# Mutating a minibinder against a Bacteroidota nucleotidyltransferase domain protein

A tryptophan on an acidic helix is the most distinctive residue of this site on the polymerase beta nucleotidyltransferase domain-containing protein from Bacteroidota. The binder facing it is a helical miniprotein of 80 residues. All structures and binding changes described here are computed predictions, not measurements.

Target sequence: MIHRSLQKYLPQMISLFKKHKVKNAYVFGSAVTGNFNEKSDVDFLVNLNEGLDPVDAGEHLWDLADELEELLNRKIDLLTERSLKNPFFIKELSETKVVIYG

Starting binder: SDRRRLLELVLRFIRAYEAGDPERMREAAREIVEVLRRLGGNIAVLERAVRIIHRLLGGDDEERFRRRMSRVMEAAELLQ

Folding the sequences together gives this model.
Amino acid sequence: MIHRSLQKYLPQMISLFKKHKVKNAYVFGSAVTGNFNEKSDVDFLVNLNEGLDPVDAGEHLWDLADELEELLNRKIDLLTERSLKNPFFIKELSETKVVIYG
Amino acid sequence: SDRRRLLELVLRFIRAYEAGDPERMREAAREIVEVLRRLGGNIAVLERAVRIIHRLLGGDDEERFRRRMSRVMEAAELLQ
């Protein structure tokens, strides 16, 4: 379950994910596991739809990150599953991440 | 748009760097400088573009990101 302060933004976050070709999205980090407060960053893991040209994907990720920061009034960190290489981090995410879309 | 163009050029630069092609690196760097000037000359904008491309290429390693960023800045003479 994601932190209560983020739950009220779920409909708007989902709208942004649809706008930016996100197939599915997760929250991880302090928003789901620990000490989350109004100064905490929000960590997202997203998967974009298949077949996007890398430059198109980059543009969507840039715009999505900006729009999420504006919506939530906080710094966010936005990762994709394709960017993950460290098997220990991948395993940790699989155990702690929470689905919010898709 | 200029942000999209910056992303394209950064991708081109990094691919040239990994292929060991310094001429294509320099060509991309010249165009990066031109686009960045139109975007206000802000190094933070370049850094964001490089980080996005770095992550799309499978990078979650901060040291590798800093190396890629340093190479882009060096080729574009932004370290002066």

The tryptophan is target W62, and binder helices 1 and 3 both lie against it. Each round mutates the baseline, meaning the best design so far. Mutated positions always belong to the binder.

## Round 1

The mutations are R to F at position 3, A to V at position 49 and D to I at position 60. In helix 1, R3 rests on target W62 and forms salt bridges with target D63 and D66. A49, in helix 3, also touches the tryptophan, while loop residue D60 meets target L84 and the K85 backbone.

Against the baseline, this variant is predicted to bind much more weakly. No reliable complex emerges. Lost charge pairing and crowding beside the tryptophan are both plausible causes.

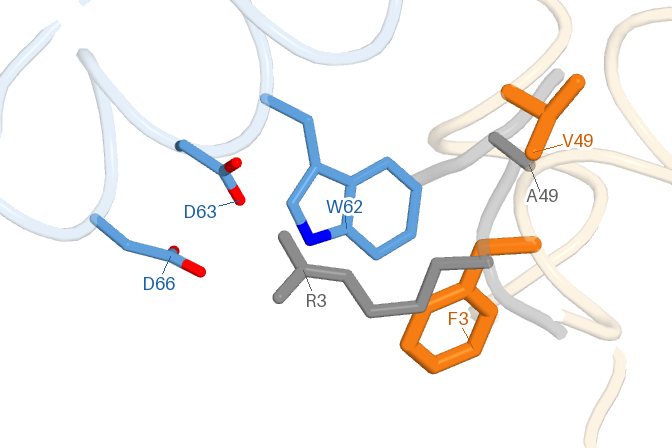
R to F at position 3 and A to V at position 49 near target W62, D63 and D66, with old side chains gray, new ones orange and target residues blue. Each close-up shows one of several predicted models, with close polar atoms joined by dashes; a bond that most other predictions lack is treated as absent in the text.

## Round 2

This round tries L to M at position 11, R to V at position 48 and G to S at position 59. L11 grazes target P54 and V55, and G59 grazes target S83. From helix 3, R48 lies on target W62 and pairs with target D66.

The predicted outcome is a looser binder than the baseline. M11 settles on target P54 and S59 brushes target K85, whose hydrogen bond passes from binder D60 to binder G58. V48 still touches the tryptophan but cannot form a salt bridge, which may explain the decline.

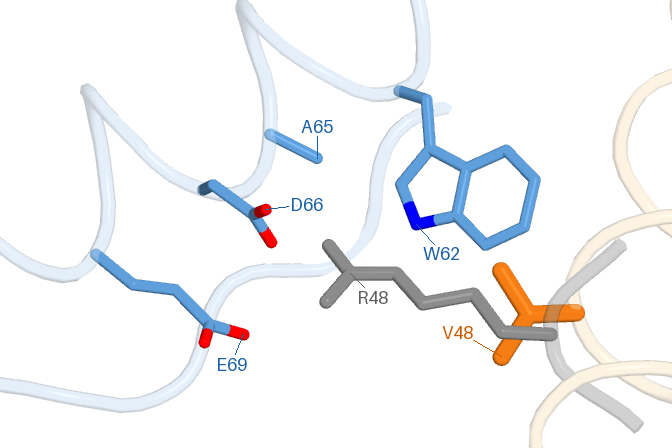
R to V at position 48, with target W62, A65, D66 and E69.

## Round 3

Three arginines change: R to L at position 3, R to H at position 4 and R to W at position 48. R3 and R48 contact target W62 and nearby aspartates, while R4 pairs with target D53, D56 and E59.

Predicted affinity falls far below the baseline, and the binder's placement is uncertain. Removing so much positive charge probably leaves it poorly matched to the acidic helix.

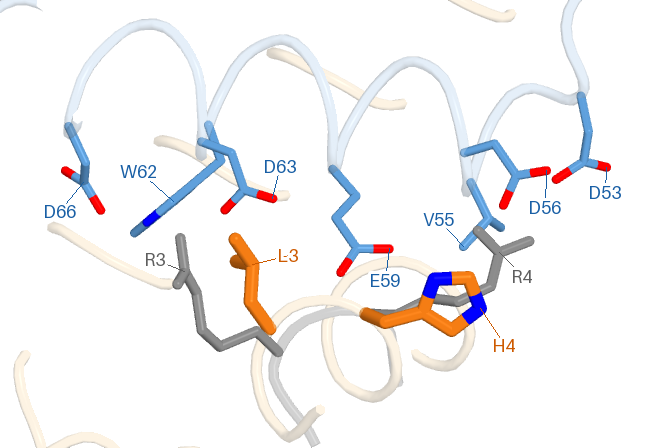
R to H at position 4 and R to L at position 3, with target D53, D56, E59, W62, D63 and D66.

## Round 4

The mutations are L to R at position 6, V to I at position 45 and L to P at position 56. L6 skims target W62, V45 sits against it, and L56 contacts target A57 and L61.

These changes in the binding region are predicted to strongly disfavor binding. There is no dependable pose to inspect. Proline may distort helix 3, though the other mutations could contribute.

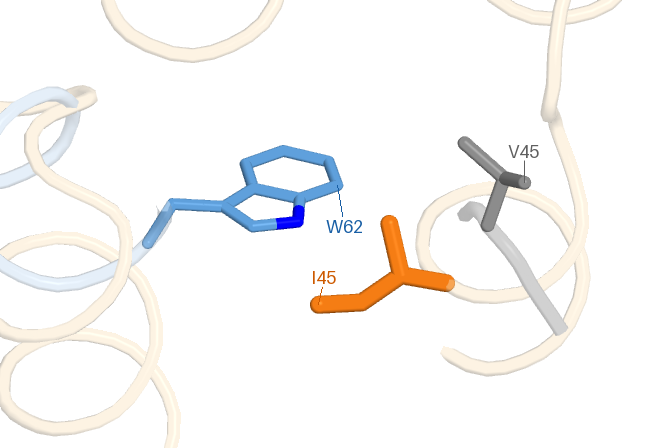
V to I at position 45 beside target W62, with the variant laid onto the earlier design's pose.

## Round 5

Next come R to D at position 4, L to H at position 7 and I to F at position 52. R4 pairs with target D53, D56 and E59. L7 and I52 both cover target G58 and W62, with L7 also reaching target E59.

The variant is expected to bind far more weakly than the baseline, and it finds no convincing placement. Aspartate probably repels the target's acids, while polar histidine and bulky phenylalanine may fit badly over the glycine.

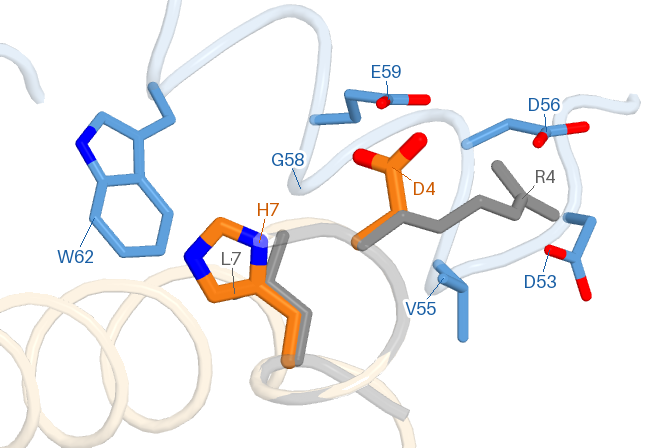
R to D at position 4 and L to H at position 7, overlaid on the earlier pose, with target D53, D56, G58, E59 and W62.

## Round 6

This round makes I to L at position 14, in helix 1, and M to L at position 69, in helix 4. Neither original residue has a steady contact with the target.

The prediction is a tighter binder, and both mutations enter the baseline. Neither leucine makes a lasting target contact, so contacts do not explain the gain. Better packing within the binder is one possibility.

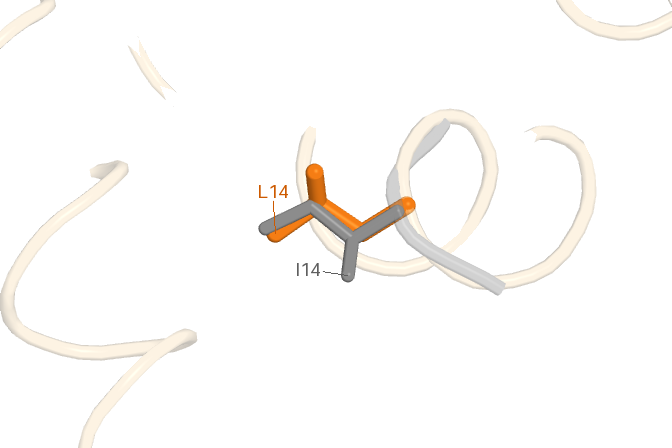
I to L at position 14, with no target residue close enough to draw.

## Round 7

Helix 1 receives L to H at position 7, L to M at position 11 and R to D at position 15. L7 lies across target G58, E59 and W62, whereas L11 and R15 make only glancing contact around target P54.

Computed affinity drops steeply from the baseline, with no trustworthy pose. Both variants carrying H7 fare this way, which suggests that the position needs a nonpolar side chain, although neither tests it alone.

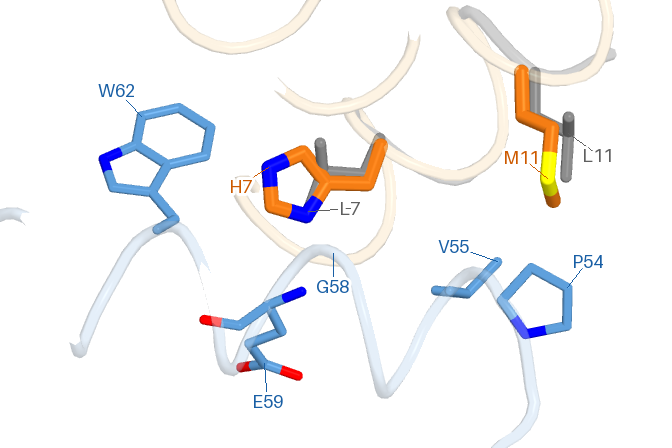
L to H at position 7 and L to M at position 11, with target P54, V55, G58, E59 and W62.

## Round 8

The mutations are L to I at position 6, L to I at position 7 and G to K at position 58. L6 brushes target W62 and L7 presses against it. Binder G58, in a loop, lightly touches target R82, S83 and K85.

Together they are predicted to weigh heavily against binding. Yet I6 rests on target W62, I7 adds target V55, K58 meets target R82, and the binder R55 backbone bonds to target T80. These contacts do not explain the loss. Isoleucine's lower helix propensity or the loss of a flexible glycine might.

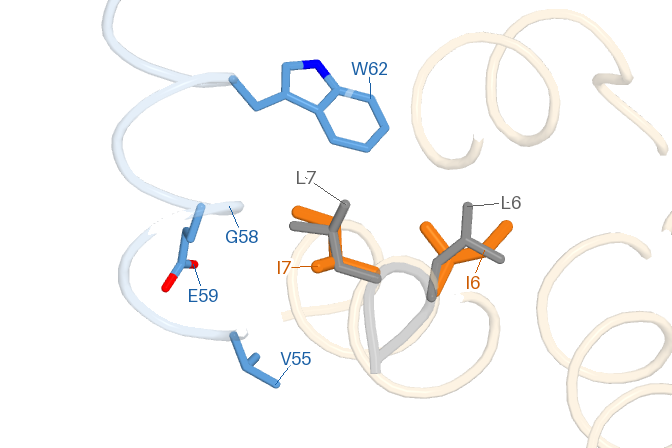
L to I at positions 6 and 7, with target V55, G58, E59 and W62.

## Round 9

This variant carries R to K at position 4, E to D at position 8 and R to A at position 55. R4 pairs with target D53, D56 and E59, and E8 touches target V55. R55 forms a salt bridge with target D77, bonds to the target L78 backbone and lies on target L79 and S83.

Modelled binding is much weaker than the baseline's. D8 keeps the valine contact, but K4 pairs only with target D56, and A55 scarcely reaches target T80 and S83. The likely cost is the loss of arginine's broad guanidinium group, which can engage several partners at once.

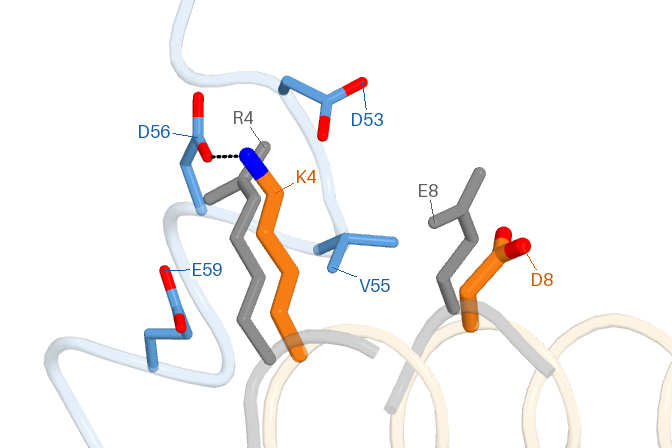
R to K at position 4 and E to D at position 8, with target D53, V55, D56 and E59.

## Round 10

The changes are L to F at position 11 and A to S at position 49. L11 grazes target P54 and V55, and A49 sits against target W62.

The computed outcome is a looser binder than the baseline. F11 leans on target P54 and S49 stays against the tryptophan, so no clear cause appears. A hydroxyl may suit that spot less than a methyl does, or phenylalanine may be too bulky.

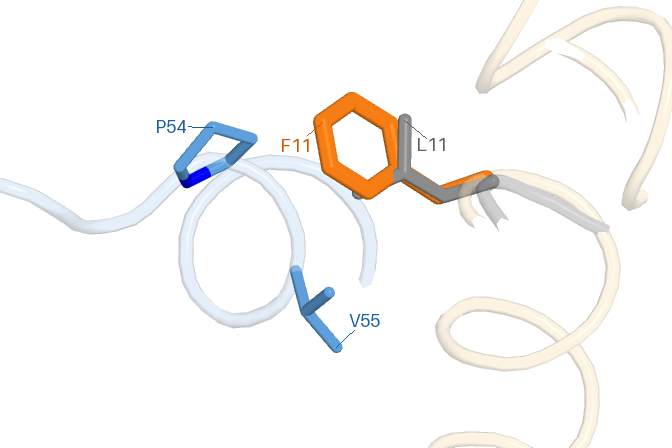
L to F at position 11, with target P54 and V55.

## Round 11

This round combines R to G at position 4, L to P at position 6 and R to Q at position 48. R4 pairs with target D53, D56 and E59, L6 skims target W62, and R48 engages target W62 and D66.

Predicted affinity declines sharply, and the complex is unresolved. Glycine and proline probably destabilize helix 1, and neither arginine's replacement can form salt bridges.

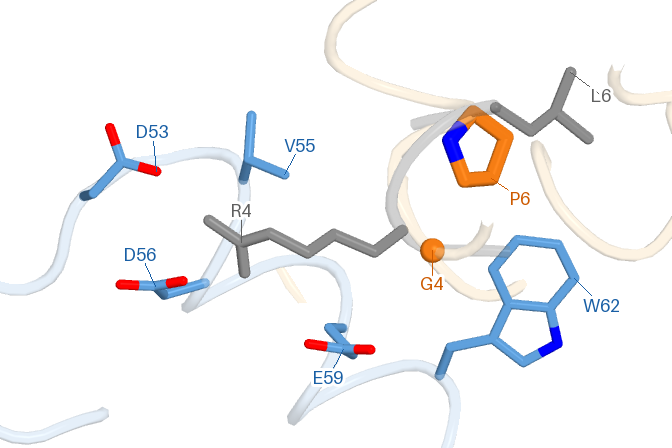
R to G at position 4 and L to P at position 6, overlaid on the earlier pose, with target D53, V55, D56, E59 and W62.

## Round 12

The mutations are P to E at position 22 in helix 2, N to D at position 42 in a loop, and V to A at position 72 in helix 4. None of the original residues steadily touches the target.

The set is predicted to strongly favor binding and joins the baseline. The new residues also lack steady target contacts, but the interface shifts. Binder R3 gains packing and a salt bridge with target E59, and binder R48 bonds to the target W62 backbone. Binder R55 leaves target L79, and binder D60 releases target L84 and K85. The effect is presumably indirect, perhaps through how the helices settle together.

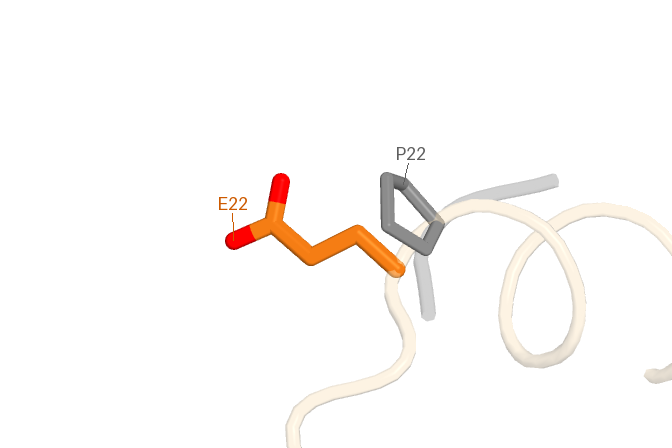
P to E at position 22, with the old binder laid onto the new pose and no target residue close enough to draw.

## Round 13

Next are G to I at position 41, in a loop, and M to A at position 73, in helix 4. Neither old residue contacts the target consistently.

Variant and baseline are predicted to bind about equally, so the baseline stays. The replacements make no steady target contact either, and these positions appear tolerant.

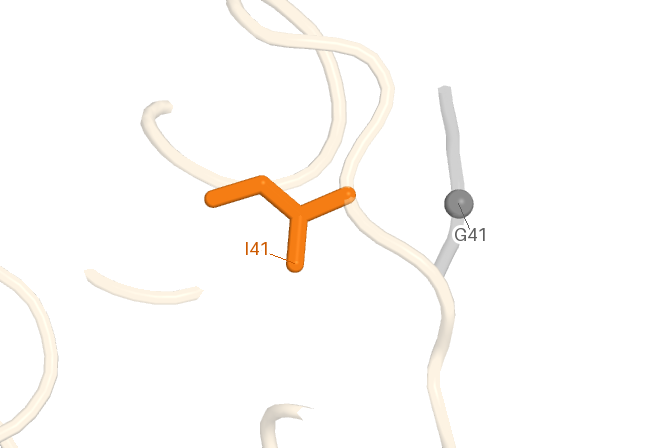
G to I at position 41, with the old binder laid onto the new pose and no target residue within drawing range.

## Round 14

This round tries V to T at position 45, E to R at position 47 and M to A at position 73. Only V45 has a steady target contact, with W62.

The prediction is a looser binder than the baseline. T45 keeps its contact, but binder R3 loses its packing on target E59. Hydrogen bonds from binder R48 to target W62 and from binder L57 to target R82 also disappear. Since A73 seemed tolerated in round 13, the charge reversal at position 47 may be shifting helix 3, though it is not tested alone.

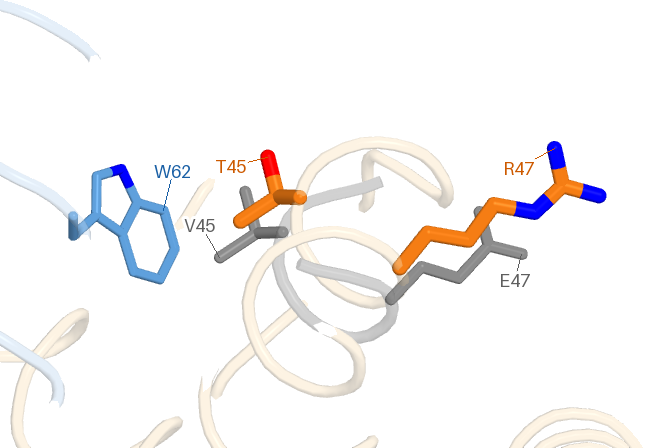
V to T at position 45 and E to R at position 47, with target W62.

## Round 15

The mutations are E to F at position 8, L to V at position 11 and V to T at position 45. In the baseline, these residues rest on target V55, P54 and W62, respectively.

Predicted affinity improves, and all three are carried forward. F8 lies on target V55, V11 only brushes target P54 and V55, and T45 stays on the tryptophan. Phenylalanine plausibly gives the target valine a nonpolar partner while removing negative charge near an acidic surface, but the credit cannot be separated. The result also suggests that T45 alone does not explain round 14.

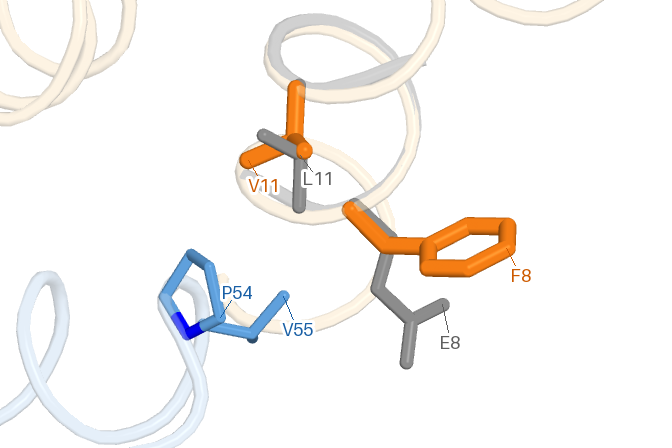
L to V at position 11 and E to F at position 8, with target P54 and V55.

## Round 16

This variant has R to H at position 3, R to M at position 48 and R to F at position 55. R3 pairs with target E59 and D63, R48 with target D66, and both lie on target W62. R55 engages target D77, L78, T80 and S83.

These interface mutations are predicted to strongly disfavor binding. H3 and M48 still touch the tryptophan, and F55 rests on target L79 and S83 while keeping its backbone bond to target T80. The salt bridges at all three positions vanish, suggesting that packing alone cannot replace them.

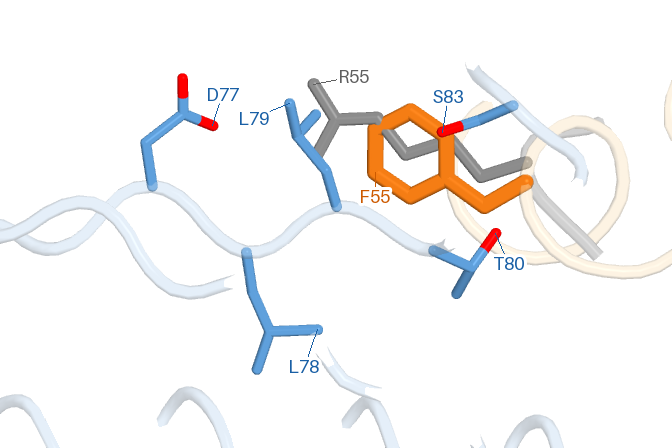
R to F at position 55, with target D77, L78, L79, T80 and S83.

## What this target wants from a binder

The best design carries the mutations of rounds 6, 12 and 15. Its modelled interface is confident, and it is predicted to bind far better than the start.

Final binder: SDRRRLLFLVVRFLRAYEAGDEERMREAAREIVEVLRRLGGDIATLERAVRIIHRLLGGDDEERFRRRLSRAMEAAELLQ

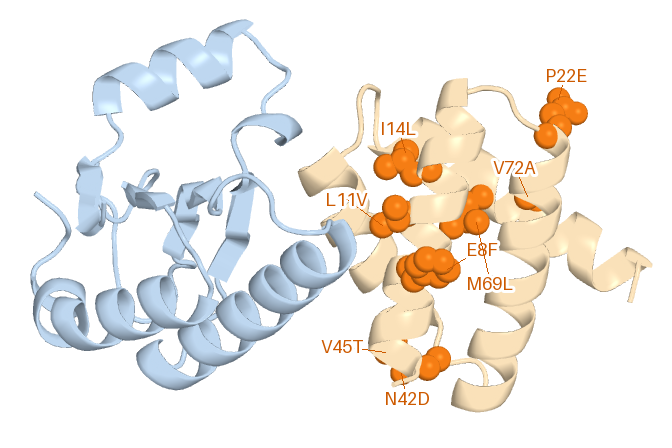
The whole final complex, with the target pale blue, the binder pale orange and side chains that differ from the start as orange spheres.

The predictions favor arginine at binder positions 3, 4, 48 and 55. R3 and R48 cover target W62 while pairing with neighboring acids, R4 meets target D53, D56 and E59, and R55 reaches target D77. Every variant that replaces any of them is predicted to bind worse, though always alongside other mutations.

Between these charges, the predictions favor compact, mostly nonpolar packing. Binder L7, A49 and I52 surround the tryptophan, with valine or threonine at position 45, and binder L56 covers target A57 and L61. At the edge, binder F8 with V11 suits target V55 and P54, while the backbone of binder L57 and G58 bonds to target R82 and K85.

Positions outside the interface are worth exploring, since the largest predicted gain arises there. The predictions argue against removing the interface arginines, placing acids opposite the acidic helix, putting histidine at position 7, and introducing proline into the contacting helices.